# Substitutions in a minibinder against ribosomal protein uS11c

The target is small ribosomal subunit protein uS11c from Cyanidium caldarium.

Target sequence: MLKQSKKSSKKLKKSVIDGLIIINSTFNNTIVTATDCYGKVIAWASGGTEGFKGAKKGTPFAAQSATEKLIKALLEQGTQRIHISVSGPGPGRETSIRSFQTSGLQIISIKDITSVPFNGCRPPKKRRI

Starting binder, 63 residues: GLLEEFMEALQAVLDEFRDKMSVEELMYFMREAINAFMEGGDDPDVEAAIEFARREIEAYDNR

In silico complex, binder last:
């Protein structure tokens, strides 16, 4: 029925040139997540997935391990540029950022979004705490 | 484990709204959902975190 397709309507393997990275860090864990430029998740890792347990999941070592796994997945996807968003006060956030800096990926931006809402996602509204 | 379950469910929720939201909006809701998941510490509640994300997106979409 689909013989109309040129030789190959093969599924398109999209190269993820630009990656969006979220680093969520707490005192108990660090989770790193990568998406493509359309917001579709392509990989994730955490201190727990790297075998660390309990509070050790939030350590810089666990964050470094998780970040390195994510970097490997990004490089396998062909990622060249990344935009990093960091949320949370955990001790692994700086380590994760440094691991990305040494990875060979080009870091376009690093944003700390712990308390800053996105510009343009809603009508202008201020909340003072 | 639970993280894999959560991430698969979260992506499914975000996919429901992908055509309605910008990438920035999707990333915002993804980050908030992950924070909610992490609130459970060593015993995260996947279903609660996913429902939180869905409710936030639906409220935003309805304005």
């Amino acid at each position: 029925m689909l013989k109309q397709s040129k030789k190959s309507s093969k599924k398109l393997k999209k190269s993820v040139i630009d990656g969006l990275i979220i680093i969520n860090s707490t005192f108990n864990n660090t989770i790193v997540t990568a998406t493509d430029c359309y917001g579709k998740v392509i990989a994730w890792a955490s201190g727990g997935t790297e075998g660390f347990k309990g509070a050790k999941k939030g350590t810089p070592f666990a964050a470094q391990s998780a970040t390195e796994k994510l970097i490997k997945a990004l490089l396998e996807q062909g990622t060249q540029r990344i935009h990093i968003s960091v949320s949370g006060p955990g001790p692994g956030r700086e380590t994760s950022i440094r691991s990305f800096q040494t990875s060979g990926l080009q870091i376009i931006s690093i944003k700390d979004i712990t308390s800053v809402p996105f510009n343009g996602c809603r009508p202008p509204k201020k909340r003072r705490i | 484990g639970l993280l894999e379950e959560f991430m698969e469910a979260l992506q499914a929720v975000l996919d429901e709204f992908r055509d309605k939201m910008s990438v920035e909006e999707l990333m915002y809701f993804m980050r908030e959902a992950i924070n909610a998941f992490m609130e459970g510490g060593d015993d995260p509640d996947v279903e609660a975190a996913i429902e939180f994300a869905r409710r936030e997106i639906e409220a935003y979409d309805n304005r």

None of these binders has been made or tested, so all structures and binding effects are predictions.

## Helices 1 and 2 against the target's strands

Round 1 is E4M/M30V. Binder Glu4 rests on target Trp44, and binder Met30 reaches target Ile22, Thr35 and Val41. The predicted binding call for the pair is no change, so the starting design remains the parent sequence. Met4 still meets Trp44, while Val30 keeps only Ile22. The pose shifts, and new packing elsewhere may offset the shorter reach.

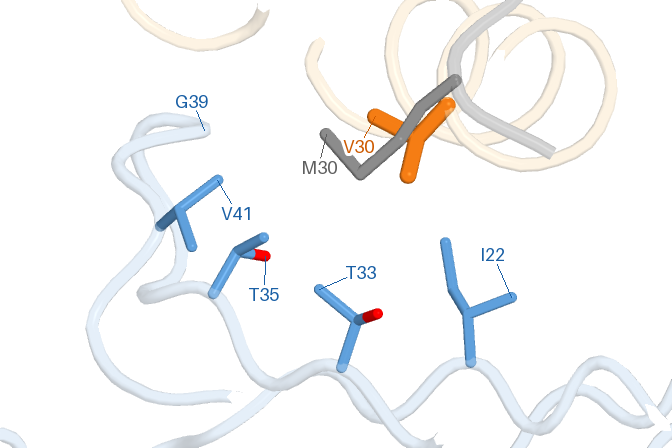
M30V beside target Ile22, Thr35 and Val41, with the old side chain gray, the new one orange and target residues blue. Throughout, dashed lines are the polar contacts of just the one model drawn; the description keeps to bonds found in a majority of the models.

Round 2 is Q11Y/I34S/N35T. Binder Gln11 hydrogen-bonds to the target's Val41 backbone, Ile34 lies against its Asn24 and Ile31, and Asn35 hydrogen-bonds to its Asn24 and Ser87. Under this variant, interaction is predicted to be disfavoured, and the set is dropped. In a shifted pose, Tyr11 bonds to target Trp44 instead, Ser34 hardly reaches its neighbours and Thr35 loses Ser87. Any of these could be responsible.

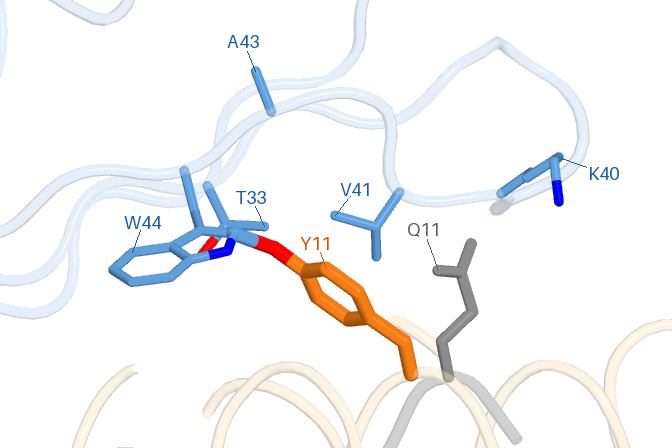
Q11Y with target Lys40, Val41 and Trp44.

Round 3 is V23I, where the binder's valine touches target loop residues Cys37 and Tyr38. Given V23I, the model would expect unaltered binding, and valine stays. Ile23 keeps Tyr38 and exchanges Cys37 for target Leu20, apparently an even hydrophobic trade.

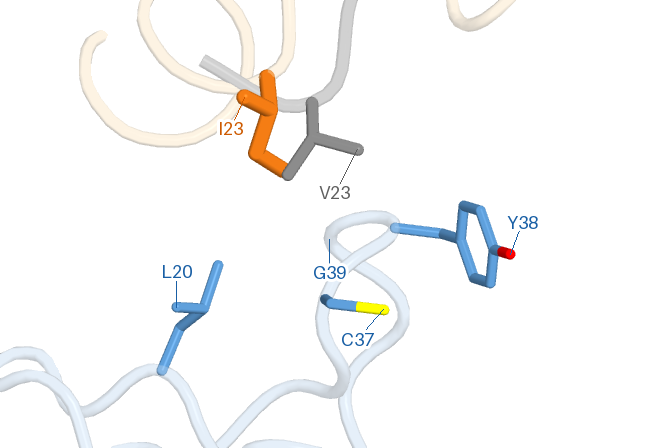
V23I with target Leu20, Cys37 and Tyr38.

Round 4, E4V, replaces the binder glutamate lying on target Trp44. With E4V, the binder is predicted to bind just as before, and the parent sequence stands. The pose moves, but Val4 still meets the indole ring, suggesting that this contact needs side-chain carbon more than charge.

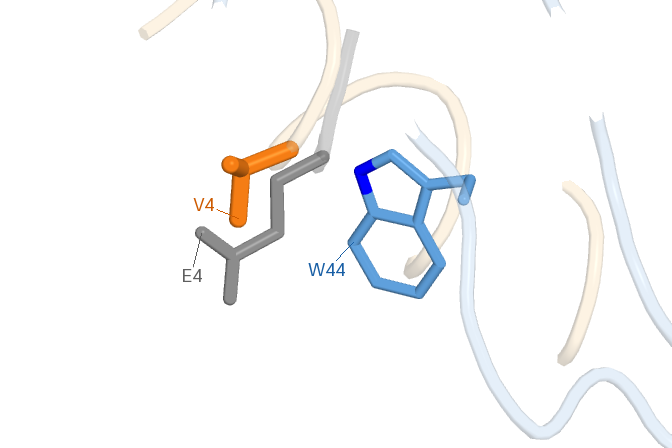
E4V against target Trp44.

## Helix 2 near target Ile22 and Phe118

Round 5 is K20R/R31S. Binder Lys20 sits in a loop with no lasting target contact, while Arg31 lies across target Ile22 and Ile113. The computed binding call is a slight gain, and both substitutions enter the parent sequence.

Arg20 also finds no partner. Ser31 keeps Ile22 and hydrogen-bonds to target Asn24, and binder Glu24 gains a salt bridge to target Lys111. A small hydroxyl side chain may suit this partly hydrophobic spot on a basic protein better than a long cation, although neither substitution is tested alone.

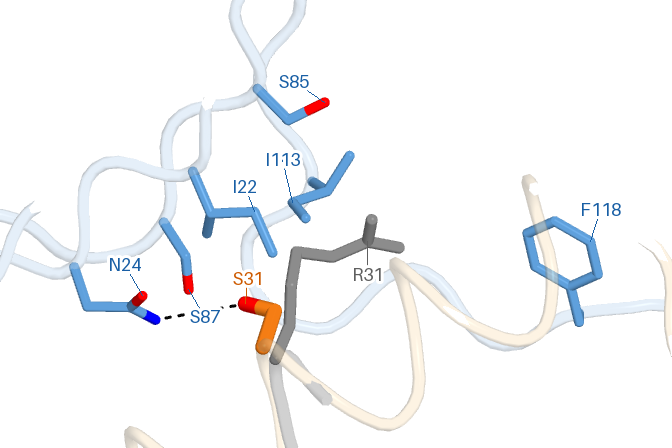
R31S among target Ile22, Asn24, Ser87 and Ile113.

Round 6 is E25T, at a binder glutamate that leans on target Phe118. Under E25T, the modelled interaction is unaffected, and the substitution is not kept. Thr25 lets go of the target, but binder Phe29 takes up Phe118 and binder Tyr28 bonds to the target's Val116 backbone, which may compensate.

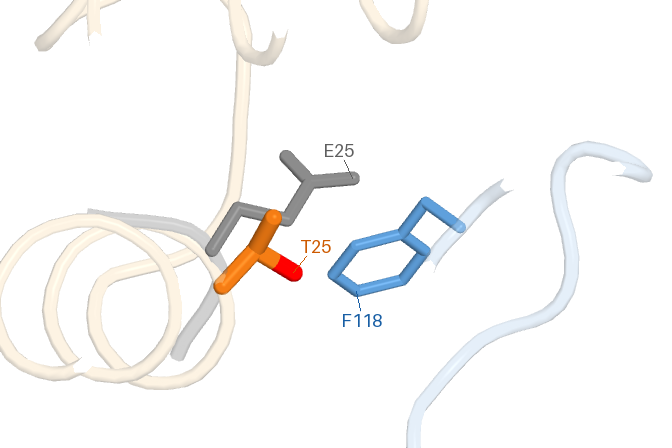
E25T near target Phe118.

Round 7 is M7I/M27F. Binder Met7 touches target Thr33 and Trp44, and Met27 sits among target Leu20, Ile22 and Thr35. Given this pair, the model would expect diminished binding, so both methionines stay. Ile7 trades Thr33 for target Val41, Phe27 keeps the same neighbours, and the salt bridge to target Lys111 disappears. Stiffer side chains may fit these strands less easily than methionine, but their effects cannot be separated.

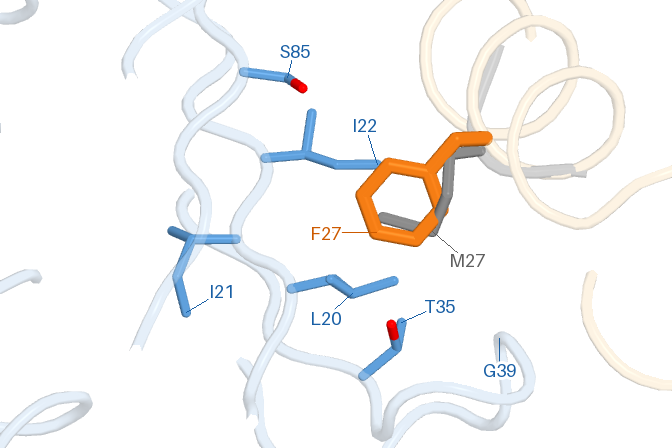
M27F with target Leu20, Ile22 and Thr35.

## The binder's C-terminus

Round 8 is R63Q, at the binder's terminal residue, which has no regular partner on the target. With R63Q, the binder is predicted to bind more avidly, and the substitution is carried forward. Gln63 has no regular partner either, so contacts do not explain the gain. Removing positive charge might ease repulsion from the target's lysine- and arginine-rich tail.

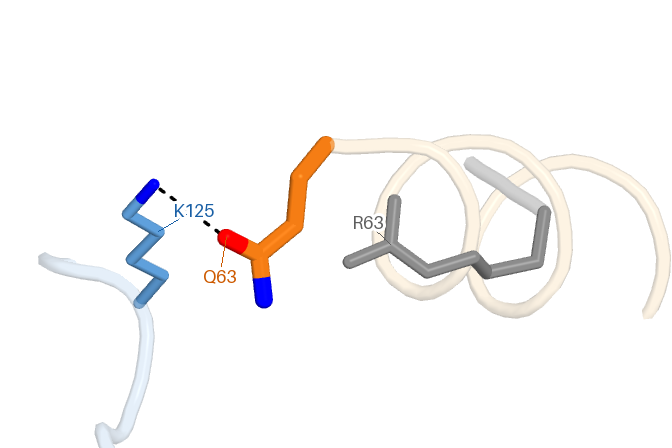
R63Q near target Lys125, with the old binder laid onto the new pose.

## Helix 2 and the loop leading into it

Round 9 is M27T/E32D. Binder Met27 contacts target Leu20, Ile22 and Thr35, whereas Glu32 holds nothing consistently. The predicted call is no change in binding, and neither is retained. Thr27 reaches only Ile22, while Asp32 forms salt bridges with target Arg122 and Lys125. Charge pairing could be balancing lost packing, or both effects could be small.

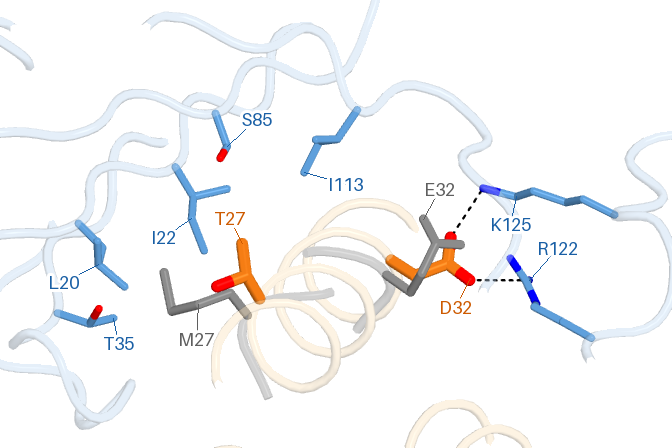
M27T/E32D with target Leu20, Ile22, Thr35, Arg122 and Lys125.

Round 10 is I34T, where the binder's isoleucine covers target Asn24 and Ile31. Under I34T, interaction is expected to be unaffected, leaving the parent sequence as it is. Thr34 holds both contacts, probably because it preserves the branched shape that serine lacks in round 2.

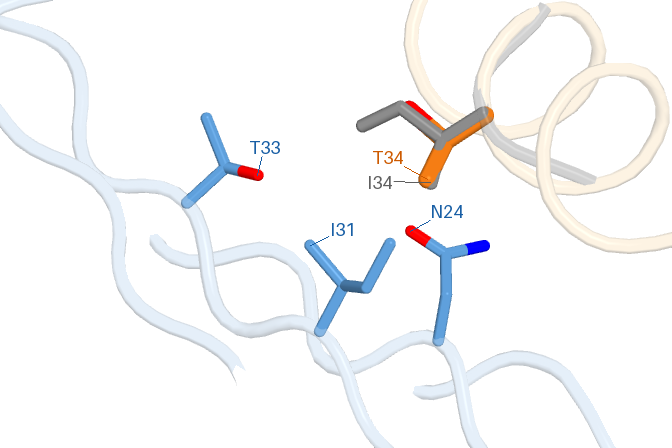
I34T with target Asn24, Ile31 and Thr33.

Round 11 is M21W, at a binder loop residue with no persistent target contact. Given M21W, the model would expect weaker binding, and it is discarded. Trp21 gains no partner, while binder Arg20 now lies close to target Lys125 and packing against target Cys37 and Lys40 is lost. The bulky ring may act indirectly, rearranging the loop and bringing like charges together.

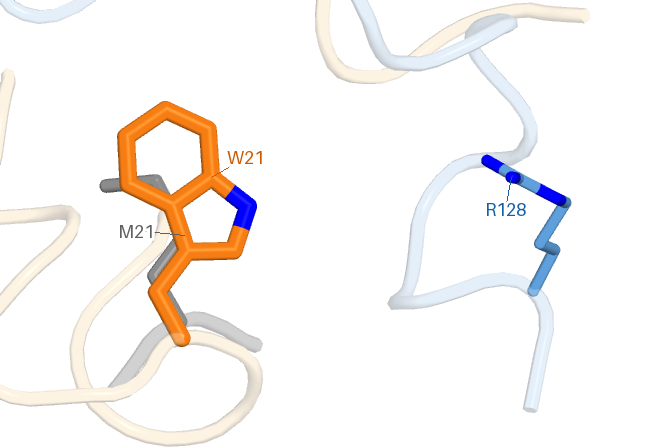
M21W near target Arg128.

Round 12 is A12E/M27I/I34T. Binder Ala12 is off the interface, Met27 meets target Leu20, Ile22 and Thr35, and Ile34 meets target Asn24 and Ile31. With these substitutions, the binder is expected to bind much as before, and none is kept. Glu12 remains unengaged, Ile27 gives up Thr35 and Thr34 retains its neighbours. The branched replacements seem to preserve enough of the packing.

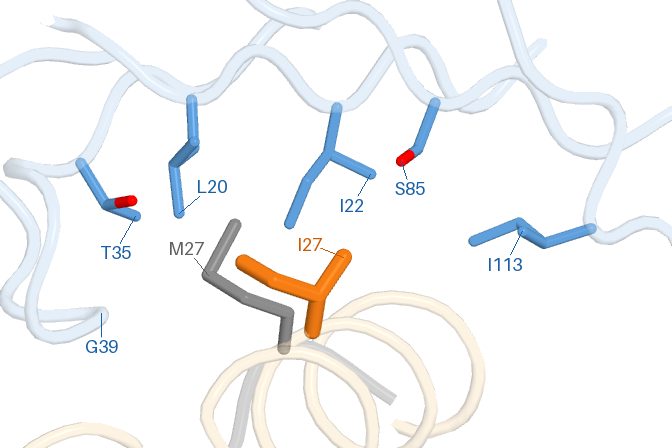
M27I with target Leu20, Ile22, Thr35 and Ile113.

Round 13 is M27I/N35A, which pairs the same replacement over target Leu20, Ile22 and Thr35 with one at the binder asparagine bonded to target Asn24 and Ser87. The computed binding call is a loss, and the parent sequence stands.

Ile27 packs as in round 12, but Ala35 only grazes Asn24 and has no side-chain group for hydrogen bonding. Since Ile27 is tolerated in that round, the missing amide is the likelier cause. This also fits round 2, though position 35 never changes alone.

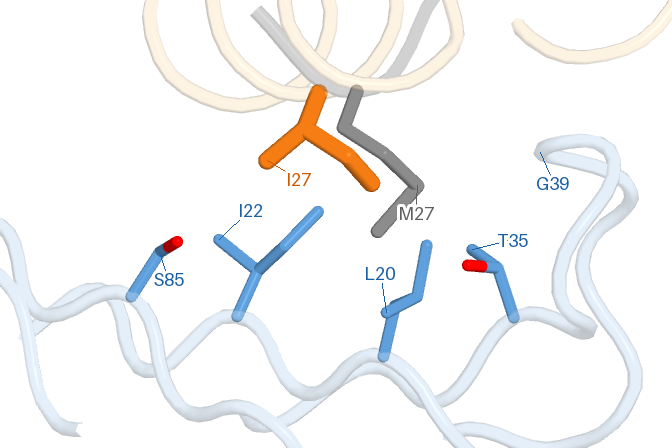
M27I, in the M27I/N35A variant, with target Leu20, Ile22 and Thr35.

## Helix 3 and the patch around target Phe118

Round 14 is D61L, at a binder aspartate in helix 3 that makes no stable target contact. Under D61L, interaction is predicted to be slightly favoured, and Leu61 joins the parent sequence. It does not engage the target either, although binder Glu25 regains target Phe118. The contacts explain little here; leucine's greater helix propensity may steady the binder's end.

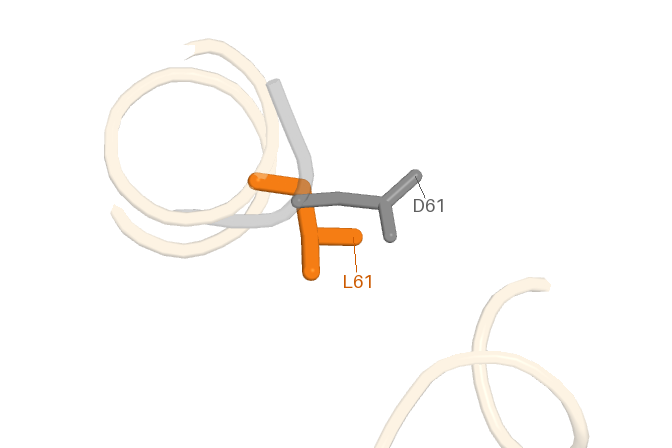
D61L, with no target residue close enough to be drawn.

Round 15 is Y28A, at the binder tyrosine resting against target Phe118. Given Y28A, the model would expect unaltered binding, and tyrosine stays. Ala28 scarcely reaches the ring and binder Glu25 loses it, but binder Glu32 moves against it. Several helix 2 residues seem able to serve this patch.

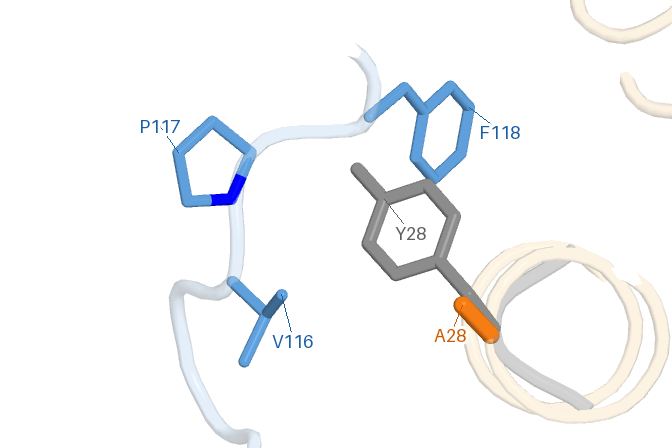
Y28A beside target Val116, Pro117 and Phe118.

## The central strands and their edges

Round 16 is L14V/M27I/I34T. Binder Leu14 has no sustained target contact, Met27 spans target Leu20, Ile22 and Thr35, and Ile34 lies on target Asn24 and Ile31. With this set, the binder is predicted to bind slightly more avidly, and all three are carried forward.

Val14 just brushes target Gly39, Ile27 holds Leu20 and Ile22, and Thr34 keeps its neighbours. M27I and I34T also appear in the neutral round 12, which hints that Val14 adjusts how the helices sit. However, that round includes A12E and lacks Leu61, so the credit remains uncertain.

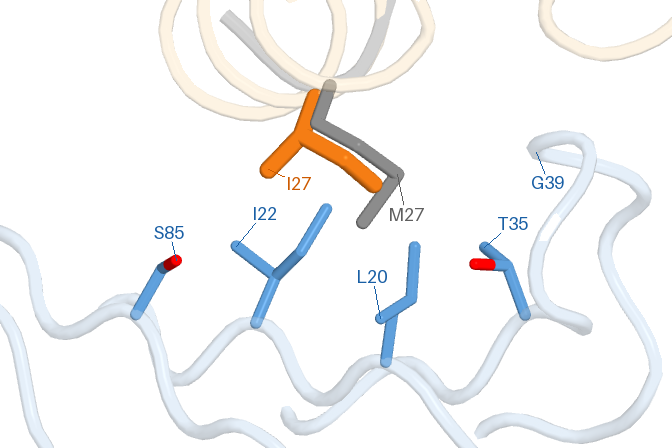
M27I, in the L14V/M27I/I34T variant, with target Leu20, Ile22 and Thr35.

Round 17 is E24D. Binder Glu24 forms a salt bridge with target Lys111 and touches target Phe118. The predicted binding call for E24D is no change, so glutamate remains. Asp24 maintains both interactions, suggesting that the flexible lysine accommodates an acid of either length.

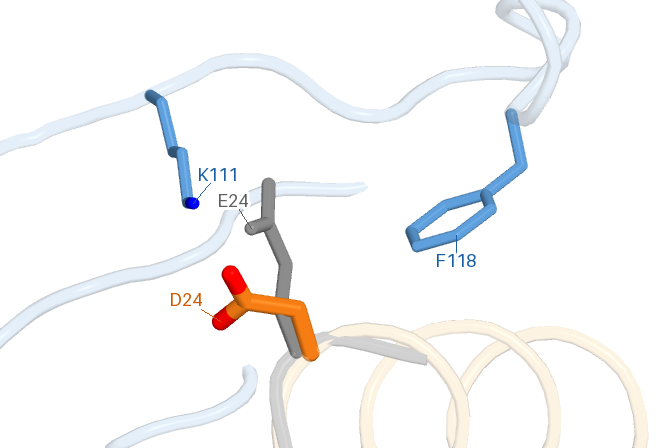
E24D with target Lys111 and Phe118.

Round 18 is E4A/S22T. Binder Glu4 lies on target Trp44, and Ser22, in the binder's loop, has no settled target contact. Under this variant, the modelled interaction is unaffected, and neither is adopted. Ala4 still touches Trp44 and Thr22 stays free. As in rounds 1 and 4, the charge at position 4 appears dispensable.

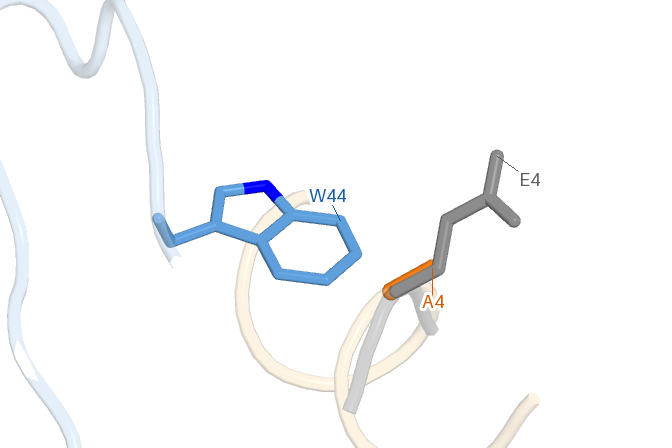
E4A against target Trp44.

## The whole interface

The best design comes from round 16. It carries L14V/K20R/M27I/R31S/I34T/D61L/R63Q and is predicted to bind far better than the start, with a confidently modelled interface.

Final sequence: GLLEEFMEALQAVVDEFRDRMSVEELIYFMSEATNAFMEGGDDPDVEAAIEFARREIEAYLNQ

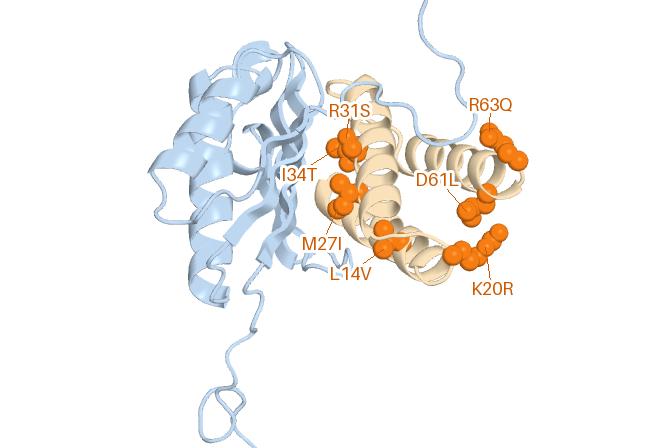
The final complex, with the target pale blue, the binder pale orange and side chains that differ from the start as orange spheres.

The predictions favour a binder that covers the target's strands with mostly nonpolar side chains. Binder Leu3 and Met7 meet target Trp44, Ile27 meets target Leu20 and Ile22, Met30 meets target Thr35, and Thr34, Phe37 and Met38 gather around target Ile31. Methionine or isoleucine suits position 27, and a branched isoleucine or threonine suits position 34.

Within that surface, they favour compact hydrogen-bonding side chains: binder Ser31 and Asn35 at target Asn24, with Asn35 also reaching target Ser87. At the edges, binder Gln11 and Arg18 bond to the target's backbone, and acids at binder positions 24 and 42 pair with target Lys111 and Lys57, though positions 18 and 42, like 3, 37 and 38, are never varied. Away from direct contact, glutamine is preferred to arginine at 63, and leucine slightly to aspartate at 61. Positions 4, 23, 25 and 28 tolerate the replacements tried.

The predictions argue against tryptophan at binder position 21. Less certainly, because these changes come in combinations, they also argue against giving up the Asn35 amide and against pairing Ile7 with a bulky Phe27.